The target is the bacterial ribonuclease VapC: MIVVDTNILAHTWLPSEEKPRILELLQIDHEWVAPILWRSEMRSVLAKFLRKGLLTEAQANEIASTAEDHMTGREFQVPTRMVLSLLSSSRLSSYDCEFVALARMQDVPLVTFERRIPKEFPDQAWHIDDFLKRGRRA

The starting binder is a nanobody, numbered sequentially along its chain: QVQLQESGGGLVQPGGSLRLSCAASGSTSGIYEMGWYRQVPGKERELVATIFSVGVKEFADSARGRFTISRGNAKNTVYLQMNNLKPEDTAVYYCWSLIPGPILSETWGQGTQVTVSS

Predicted starting complex, target first:
């Protein structure tokens, strides 16, 4: 079980050159969890695609519904007190701290495309490339 | 439980064209994304083109403008039309599919060789 950030989910369900790395991640660990915040962040990603004319509203709705169905039962709320504690000890956004908080609550790795998060929380978070390298050696 | 069968590979001269076909069989109703990756020996597989169940298409930069991807009428077959082929397009071309579920799963075909040589 791993916590994934919204960019991992976006690269899974939307057109992306990162798909081979996503598929390799799934082979290592297919049990993905995330803070419920991921839905709001995914809507922001979809808004960019809509405004660029890359998706119709119907296409965006179907993509969102499919991604949400996949994550059903693996979405969590995080306590505000944990988020604020992580904020106080780091330079991350409150949104990034929600993912770190969930990873701590579940005692599992956070996997992310962001280098800033593993830099701030190296005991909890991995950049996806570093996580994939470790899985290959296992 | 999905099986993928490629066809249409072969030898072609530079500037020529090939059409690859991939037929899916088995439990195909849930295919979310389907398409083509390629591999040169000693290198990792790379995207060529995919088509989503909603009809959105994705192309690698090397394929954009030269290749087209389409679905057959029954939506269980995907075609890759490759035009203006170059020696660097020489690779094994693999059909690939993605099915959503409790476990997100992928399936690969056996691959078909495309060789672009004068």
């Amino acid at each position: 079980m791993i916590v994934v950030d919204t960019n991992i989910l976006a690269h899974t369900w939307l057109p992306s050159e990162e798909k081979p790395r996503i598929l390799e991640l799934l082979q290592i660990d297919h049990e993905w969890v995330a803070p419920i915040l991921w839905r709001s962040e995914m809507r922001s990603v979809l808004a960019k695609f809509l405004r660029k004319g890359l998706l119709t509203e119907a296409q965006a709705n179907e993509i969102a519904s499919t991604a949400e169905d996949h994550m059903t039962g693996r979405e969590f709320q995080v306590p505000t007190r944990m988020v604020l504690s992580l904020l106080s000890s780091s330079r991350l956004s409150s949104y990034d701290c929600e993912f770190v908080a969930l990873a701590r609550m579940q005692d599992v790795p956070l996997v992310t495309f962001e280098r800033r998060i593993p830099k701030e929380f190296p005991d909890q978070a991995w950049h996806i490339d570093d996580f994939l390298k470790r899985g290959r050696r296992a | 439980q999905v099986q993928l069968q490629e066809s249409g590979g072969g030898l072609v001269q530079p500037g020529g064209s090939l059409r690859l076909s991939c037929a899916a069989s088995g439990s195909t109703s849930g295919i979310y994304e389907m398409g083509w990756y390629r591999q040169v020996p000693g290198k990792e597989r790379e995207l060529v083109a995919t088509i989503f169940s909603v009809g959105v298409k994705e192309f690698a930069d090397s394929a954009r403008g030269r290749f087209t991807i389409s679905r057959g009428n029954a939506k269980n077959t995907v075609y890759l039309q490759m035009n203006n082929l170059k020696p660097e397009d020489t690779a094994v071309y693999y059909c690939w599919s993605l099915i959503p579920g409790p476990i997100l799963s992928e399936t690969w075909g056996q691959g078909t060789q495309v060789t672009v040589s004068s």

Nothing here was tested at the bench; all structures and all effects on binding are a model's predictions.

## Step 1: E33W + P100N

Relative to the parent, the starting nanobody, E33W + P100N made the binder a far poorer predicted partner for VapC. In CDR1, E33 had formed a salt bridge with target K19, while P100 in CDR3 had rested against target W13 and T66. The edited binder could not be placed with confidence, so its contacts were unknown and neither edit could be singled out. Both were dropped.

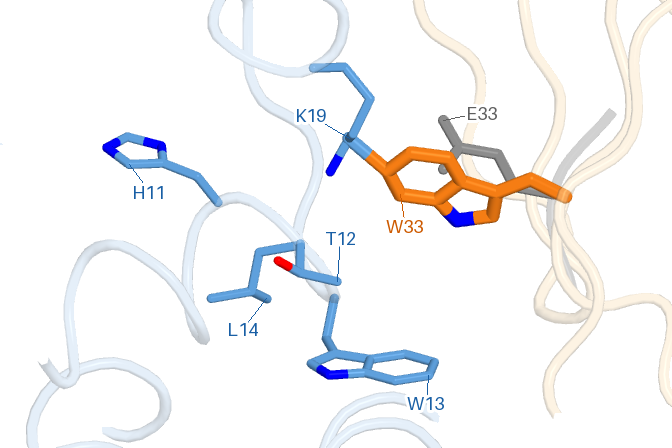
E33W beside target W13 and K19, with the old side chain gray, the new one orange and target residues blue. In every panel, a dashed line is a polar contact in that particular model; the text follows the consensus of the predictions, so the two can differ.

## Step 2: F52L

With F52L in place, the parent was matched in predicted binding. The CDR2 phenylalanine had lain against target loop residues L14 and P15. Leucine kept P15 and exchanged L14 for I63, while binder V54 lost I63 and V56 gained P15. One set of nonpolar contacts seemed to substitute for another, and the parent was retained.

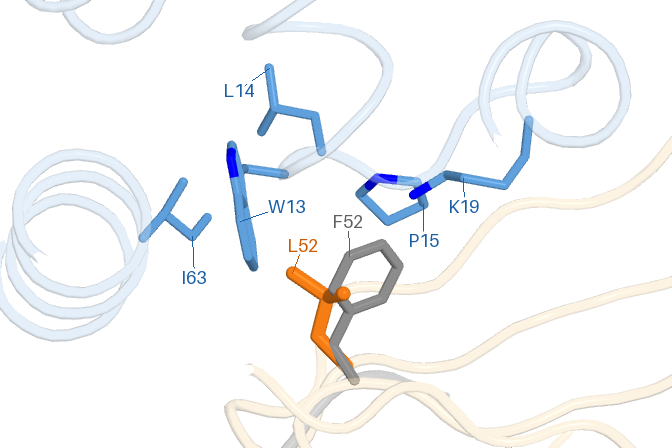
F52L near target L14, P15 and I63.

## Step 3: E106D

When E106D was introduced, predicted binding improved. The CDR3 glutamate had touched L23 and hydrogen-bonded to Q27, both on a target helix. The shorter aspartate kept only L23, but the backbone of binder P102 gained a hydrogen bond to target R74. Shortening the side chain may have let the loop settle more favorably. This design became the parent.

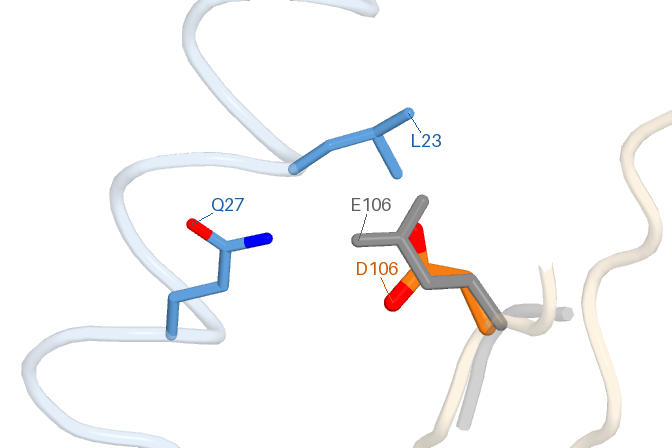
E106D beside target L23 and Q27.

## Step 4: E58H

The binder was next modified by E58H, and its computed affinity rose. Both side chains at this CDR2 position lay against target P15 and S16, though histidine gave up glutamate's hydrogen bond to the S16 backbone. The gain plausibly came from removing a negative charge near target E17, to which H58 hydrogen-bonded in later models. The edit was carried forward.

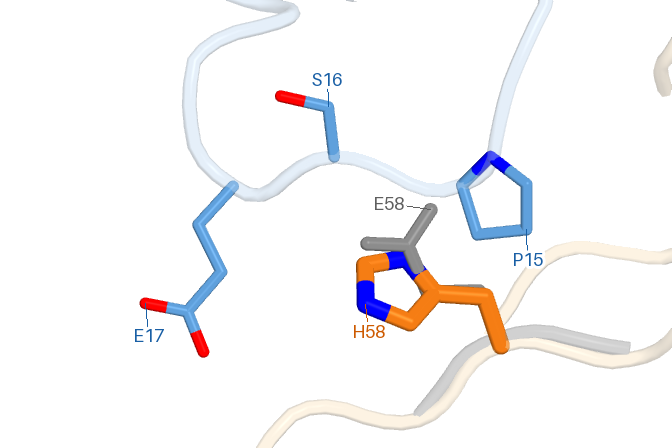
E58H beside target P15, S16 and E17.

## Step 5: V56Y

In terms of predicted binding, V56Y was a large setback. The CDR2 valine had only grazed target P15, L54, L55 and Q59. Tyrosine pressed against the first three but no longer reached Q59. Closer contact brought no benefit, perhaps because the space between these target loops suited a compact side chain. The parent kept valine.

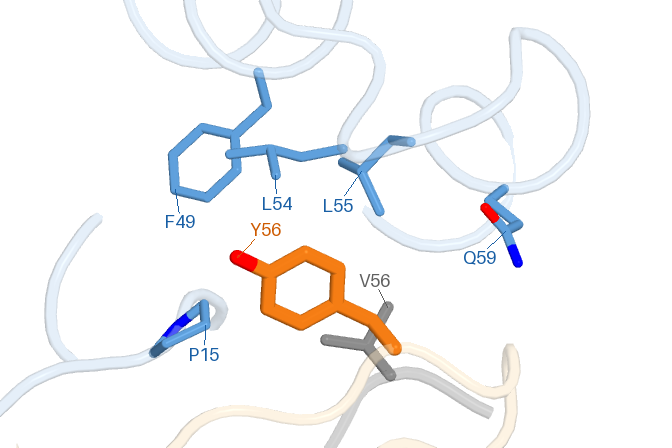
V56Y among target P15, L54, L55 and Q59.

## Step 6: V56F

With V56F, the binder was predicted to hold the target less tightly. Phenylalanine met the same target residues as tyrosine, P15, L54 and L55, with a smaller penalty. The comparison suggested that the hydroxyl had added to the cost, but that the bulky ring was itself unwelcome. The edit was discarded.

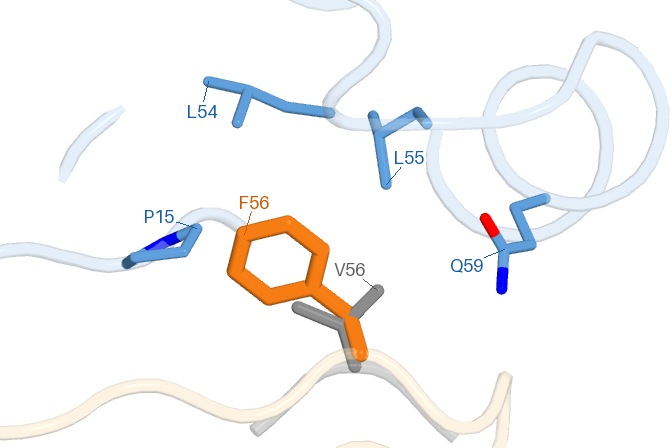
V56F among target P15, L54, L55 and Q59.

## Step 7: K57T + P100V

Compared with the parent, K57T + P100V gave a better binder in the model. Neither lysine nor threonine at CDR2 position 57 touched the target consistently. In CDR3, valine preserved proline's contact with target W13 but lost T66. Elsewhere, binder V56 settled against target Q59 and L104 left H70. These small shifts did not clearly explain the gain, and the credit could not be divided. Both edits entered the parent.

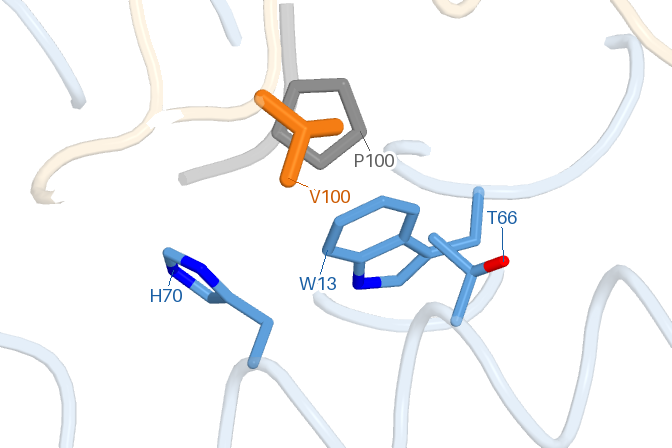
P100V near target W13, T66 and H70.

## Step 8: L104F + D106N

Against L104F + D106N, the parent remained the better predicted binder. In CDR3, L104 had fitted against target W13 and L26, and phenylalanine added T12 and H70. Asparagine removed the charge at position 106 and only brushed target L23, which aspartate had contacted firmly. Crowding by the ring or the change at 106 could have been responsible, and neither edit was kept.

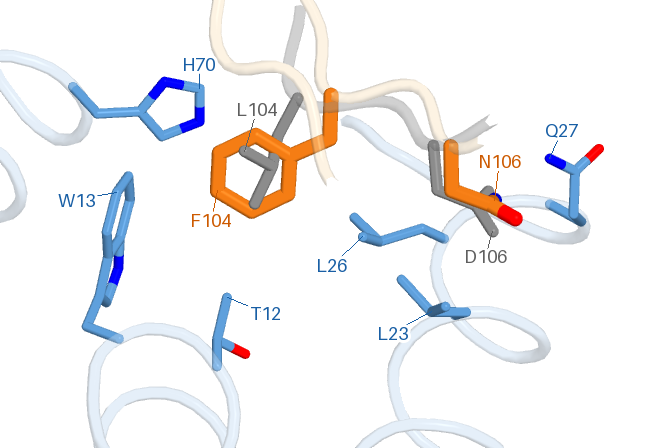
L104F + D106N near target W13, L23, L26 and H70.

## Step 9: Y32D

Introducing Y32D sharply weakened predicted binding. The CDR1 tyrosine had done two jobs, hydrogen-bonding to the backbone of target W13 and packing against W13 and T66. Aspartate scarcely reached W13, and probably left a gap and a poorly compensated charge beside it. New contacts from binder F52, V56 and L104 did not make up the loss, so tyrosine stayed.

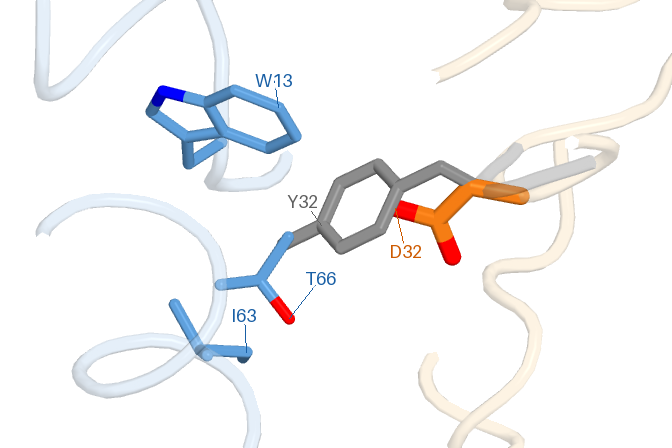
Y32D beside target W13, I63 and T66.

## Step 10: V54H + P102D

The binder was altered by V54H + P102D, and its modelled affinity fell. In CDR2, V54 had lain along target helix residues Q59, E62 and I63. Histidine retained the backbone hydrogen bond to Q59 but stopped packing against that residue, and binder V56 lost target L55. In CDR3, P102 had skimmed target R74, whereas aspartate made no lasting contact despite its complementary charge. Either edit might have carried the cost, and both were dropped.

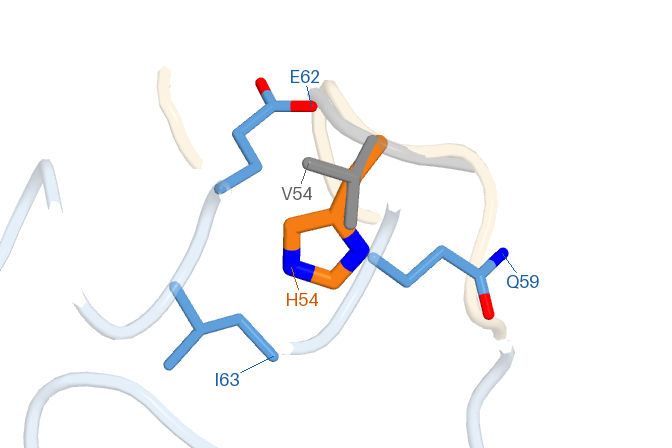
V54H against target Q59, E62 and I63.

## Step 11: Y32R

For predicted binding, Y32R was a major loss. Arginine reached target T66 but preserved neither of tyrosine's interactions with W13. As with aspartate, binder F52 picked up W13 and L104 picked up H70, without rescue. Since opposite charges had both fared badly, the site appeared to need an uncharged ring. The parent was unchanged.

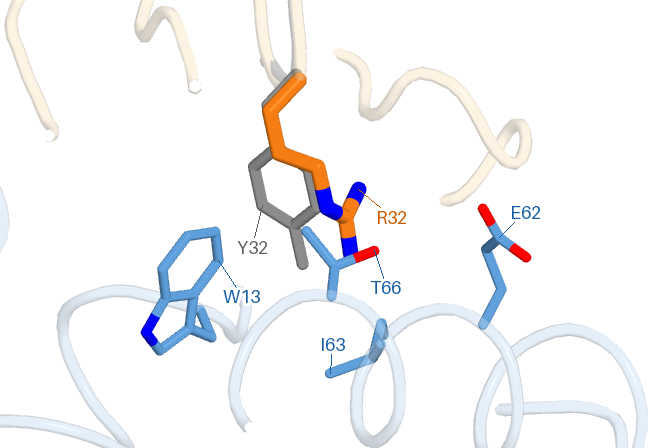
Y32R near target W13, E62 and T66.

## Step 12: H58E + D106E

With H58E + D106E, the binder appeared in the model to bind less tightly. Restoring both original glutamates recovered hydrogen bonds to the target's S16 backbone and Q27, but sacrificed the bond from H58 to target E17. The result agreed with steps 3 and 4 and showed that extra hydrogen bonds need not help. H58 and D106 were retained.

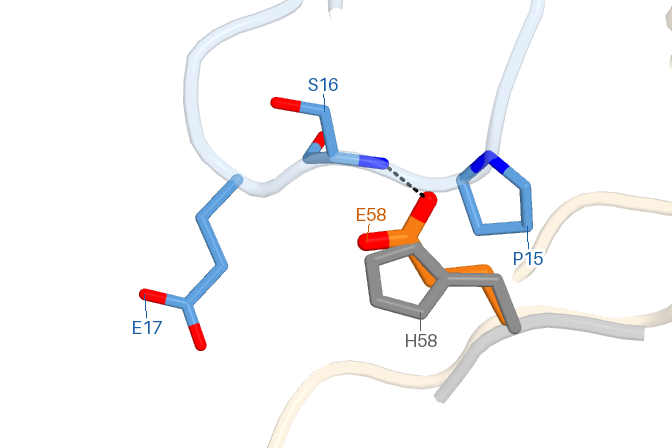
H58E beside target P15, S16 and E17.

## Step 13: E33W

Relative to the parent, E33W alone produced a much poorer predicted binder. Tryptophan lay against target K19 and hydrogen-bonded to the T12 backbone, but the salt bridge was gone. Binder D61 also came near the like-charged target E17, and added contacts from L104 and W108 did not compensate. The charge pair therefore seemed important, and its loss might have sufficed to explain step 1. Glutamate stayed.

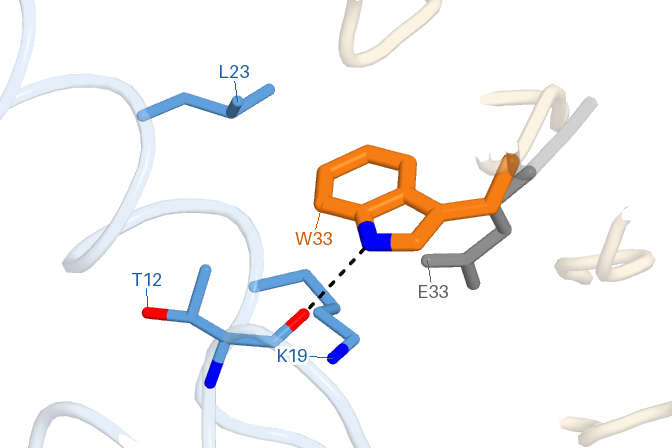
E33W near target T12, K19 and L23.

## Step 14: F52L

Tried on the current parent, F52L equalled it in predicted binding. Leucine again traded target L14 for I63 while holding P15, and binder L47 and V56 gained contacts with target E17 and P15, respectively. The repeated result suggested that this position could use a nonpolar side chain with or without a ring. F52 was kept.

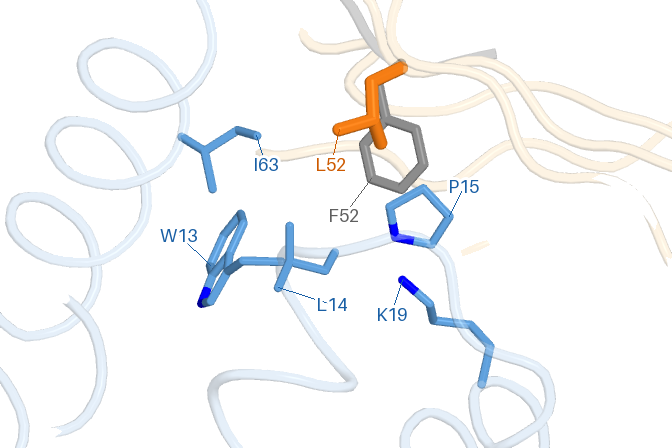
F52L among target L14, P15 and I63.

## Step 15: Y32W + H58T

When Y32W + H58T was introduced, computed binding weakened. Tryptophan preserved tyrosine's hydrogen bond and its packing against target W13 and T66, and added I63. Threonine kept target P15 but lost histidine's contacts with S16 and E17. Those losses offered a plausible cause, although a cost from the larger ring could not be excluded. Neither edit was adopted.

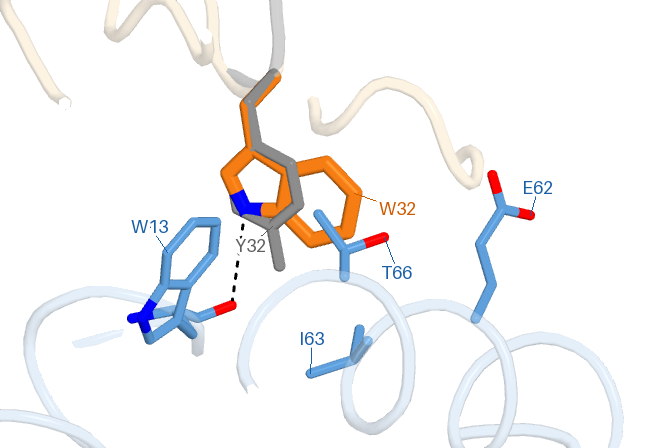
Y32W near target W13, I63 and T66.

## Step 16: V54A

The binder was trimmed by V54A, and its predicted affinity held steady. Alanine still touched target Q59 and E62, but lost I63 and the backbone hydrogen bond to Q59. Framework residue Y37 also parted from target P20. These contacts apparently contributed little on balance, and the parent stood.

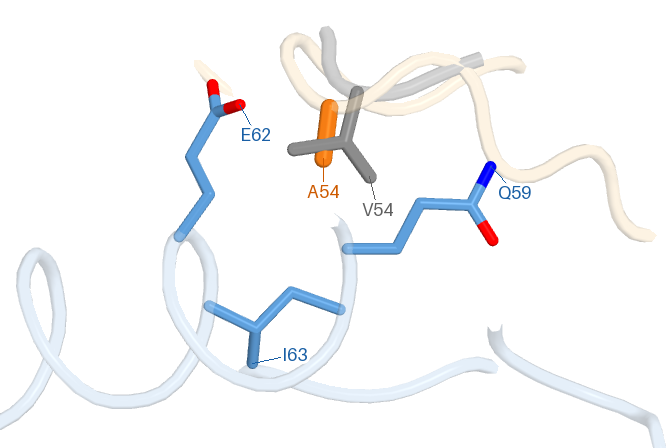
V54A against target Q59, E62 and I63.

## Step 17: V56Q

In the model, V56Q was a retreat from the parent's binding. Valine had nestled against target L55 and Q59. Glutamine kept L55 and hydrogen-bonded to the L54 backbone, but lost Q59, while binder H58 lost its bond to target E17. All three larger replacements had now fared worse, which suggested a preference for a small side chain. Valine remained.

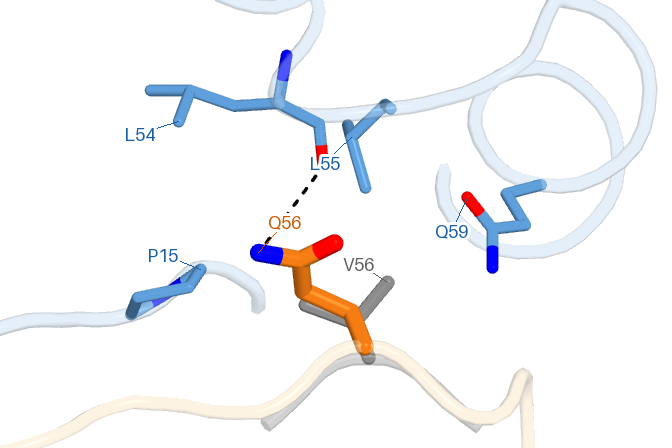
V56Q near target L54, L55 and Q59.

## Step 18: G55L

With G55L, the binder was expected to bind far less tightly. The CDR2 glycine had lightly touched target Q59; leucine instead grazed target L54, and the whole binder shifted. Binder F52 lost target L14, and V54 lost both E62 and its backbone hydrogen bond to Q59. Glycine probably allowed a turn or a close approach that leucine could not, and it was retained.

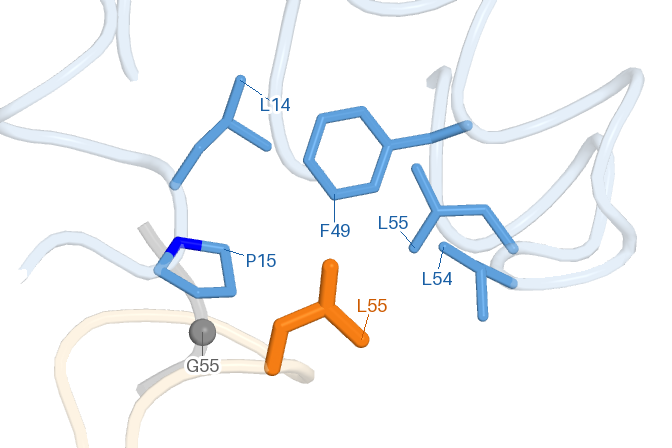
G55L near target P15, L54 and L55, with the old binder laid onto the new pose.

## The final design

The best design came from step 7 and carried K57T + E58H + P100V + E106D. It had a confidently modelled interface and was predicted to bind far better than the starting nanobody.

Its sequence was: QVQLQESGGGLVQPGGSLRLSCAASGSTSGIYEMGWYRQVPGKERELVATIFSVGVTHFADSARGRFTISRGNAKNTVYLQMNNLKPEDTAVYYCWSLIVGPILSDTWGQGTQVTVSS

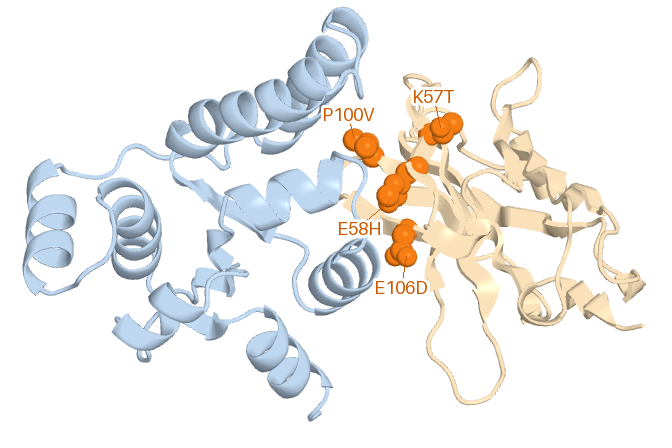
The final complex, with the target pale blue, the binder pale orange and the changed side chains as orange spheres.

## What VapC wants from a binder

The predictions favored an interface built around target W13 and K19. W13 was met by an aromatic, hydrogen-bonding Y32 and the nonpolar V100 and L104, while K19 was paired with the acidic E33. Binder Y37, W96 and I103 added packing but were never varied.

Along the target's P15 to E17 loop, histidine was preferred to glutamate at binder position 58, and position 52 accepted phenylalanine or leucine. The CDR2 tip did best when compact, with valine or alanine at 54, glycine at 55 and valine at 56. Near target L23, aspartate was preferred to glutamate at 106, while T57 and V100 were supported only as a pair.

The predictions argued against a charge at 32, losing the salt bridge at 33, returning an acid to 58, and adding bulk at 55 or 56, even where a larger side chain made new contacts.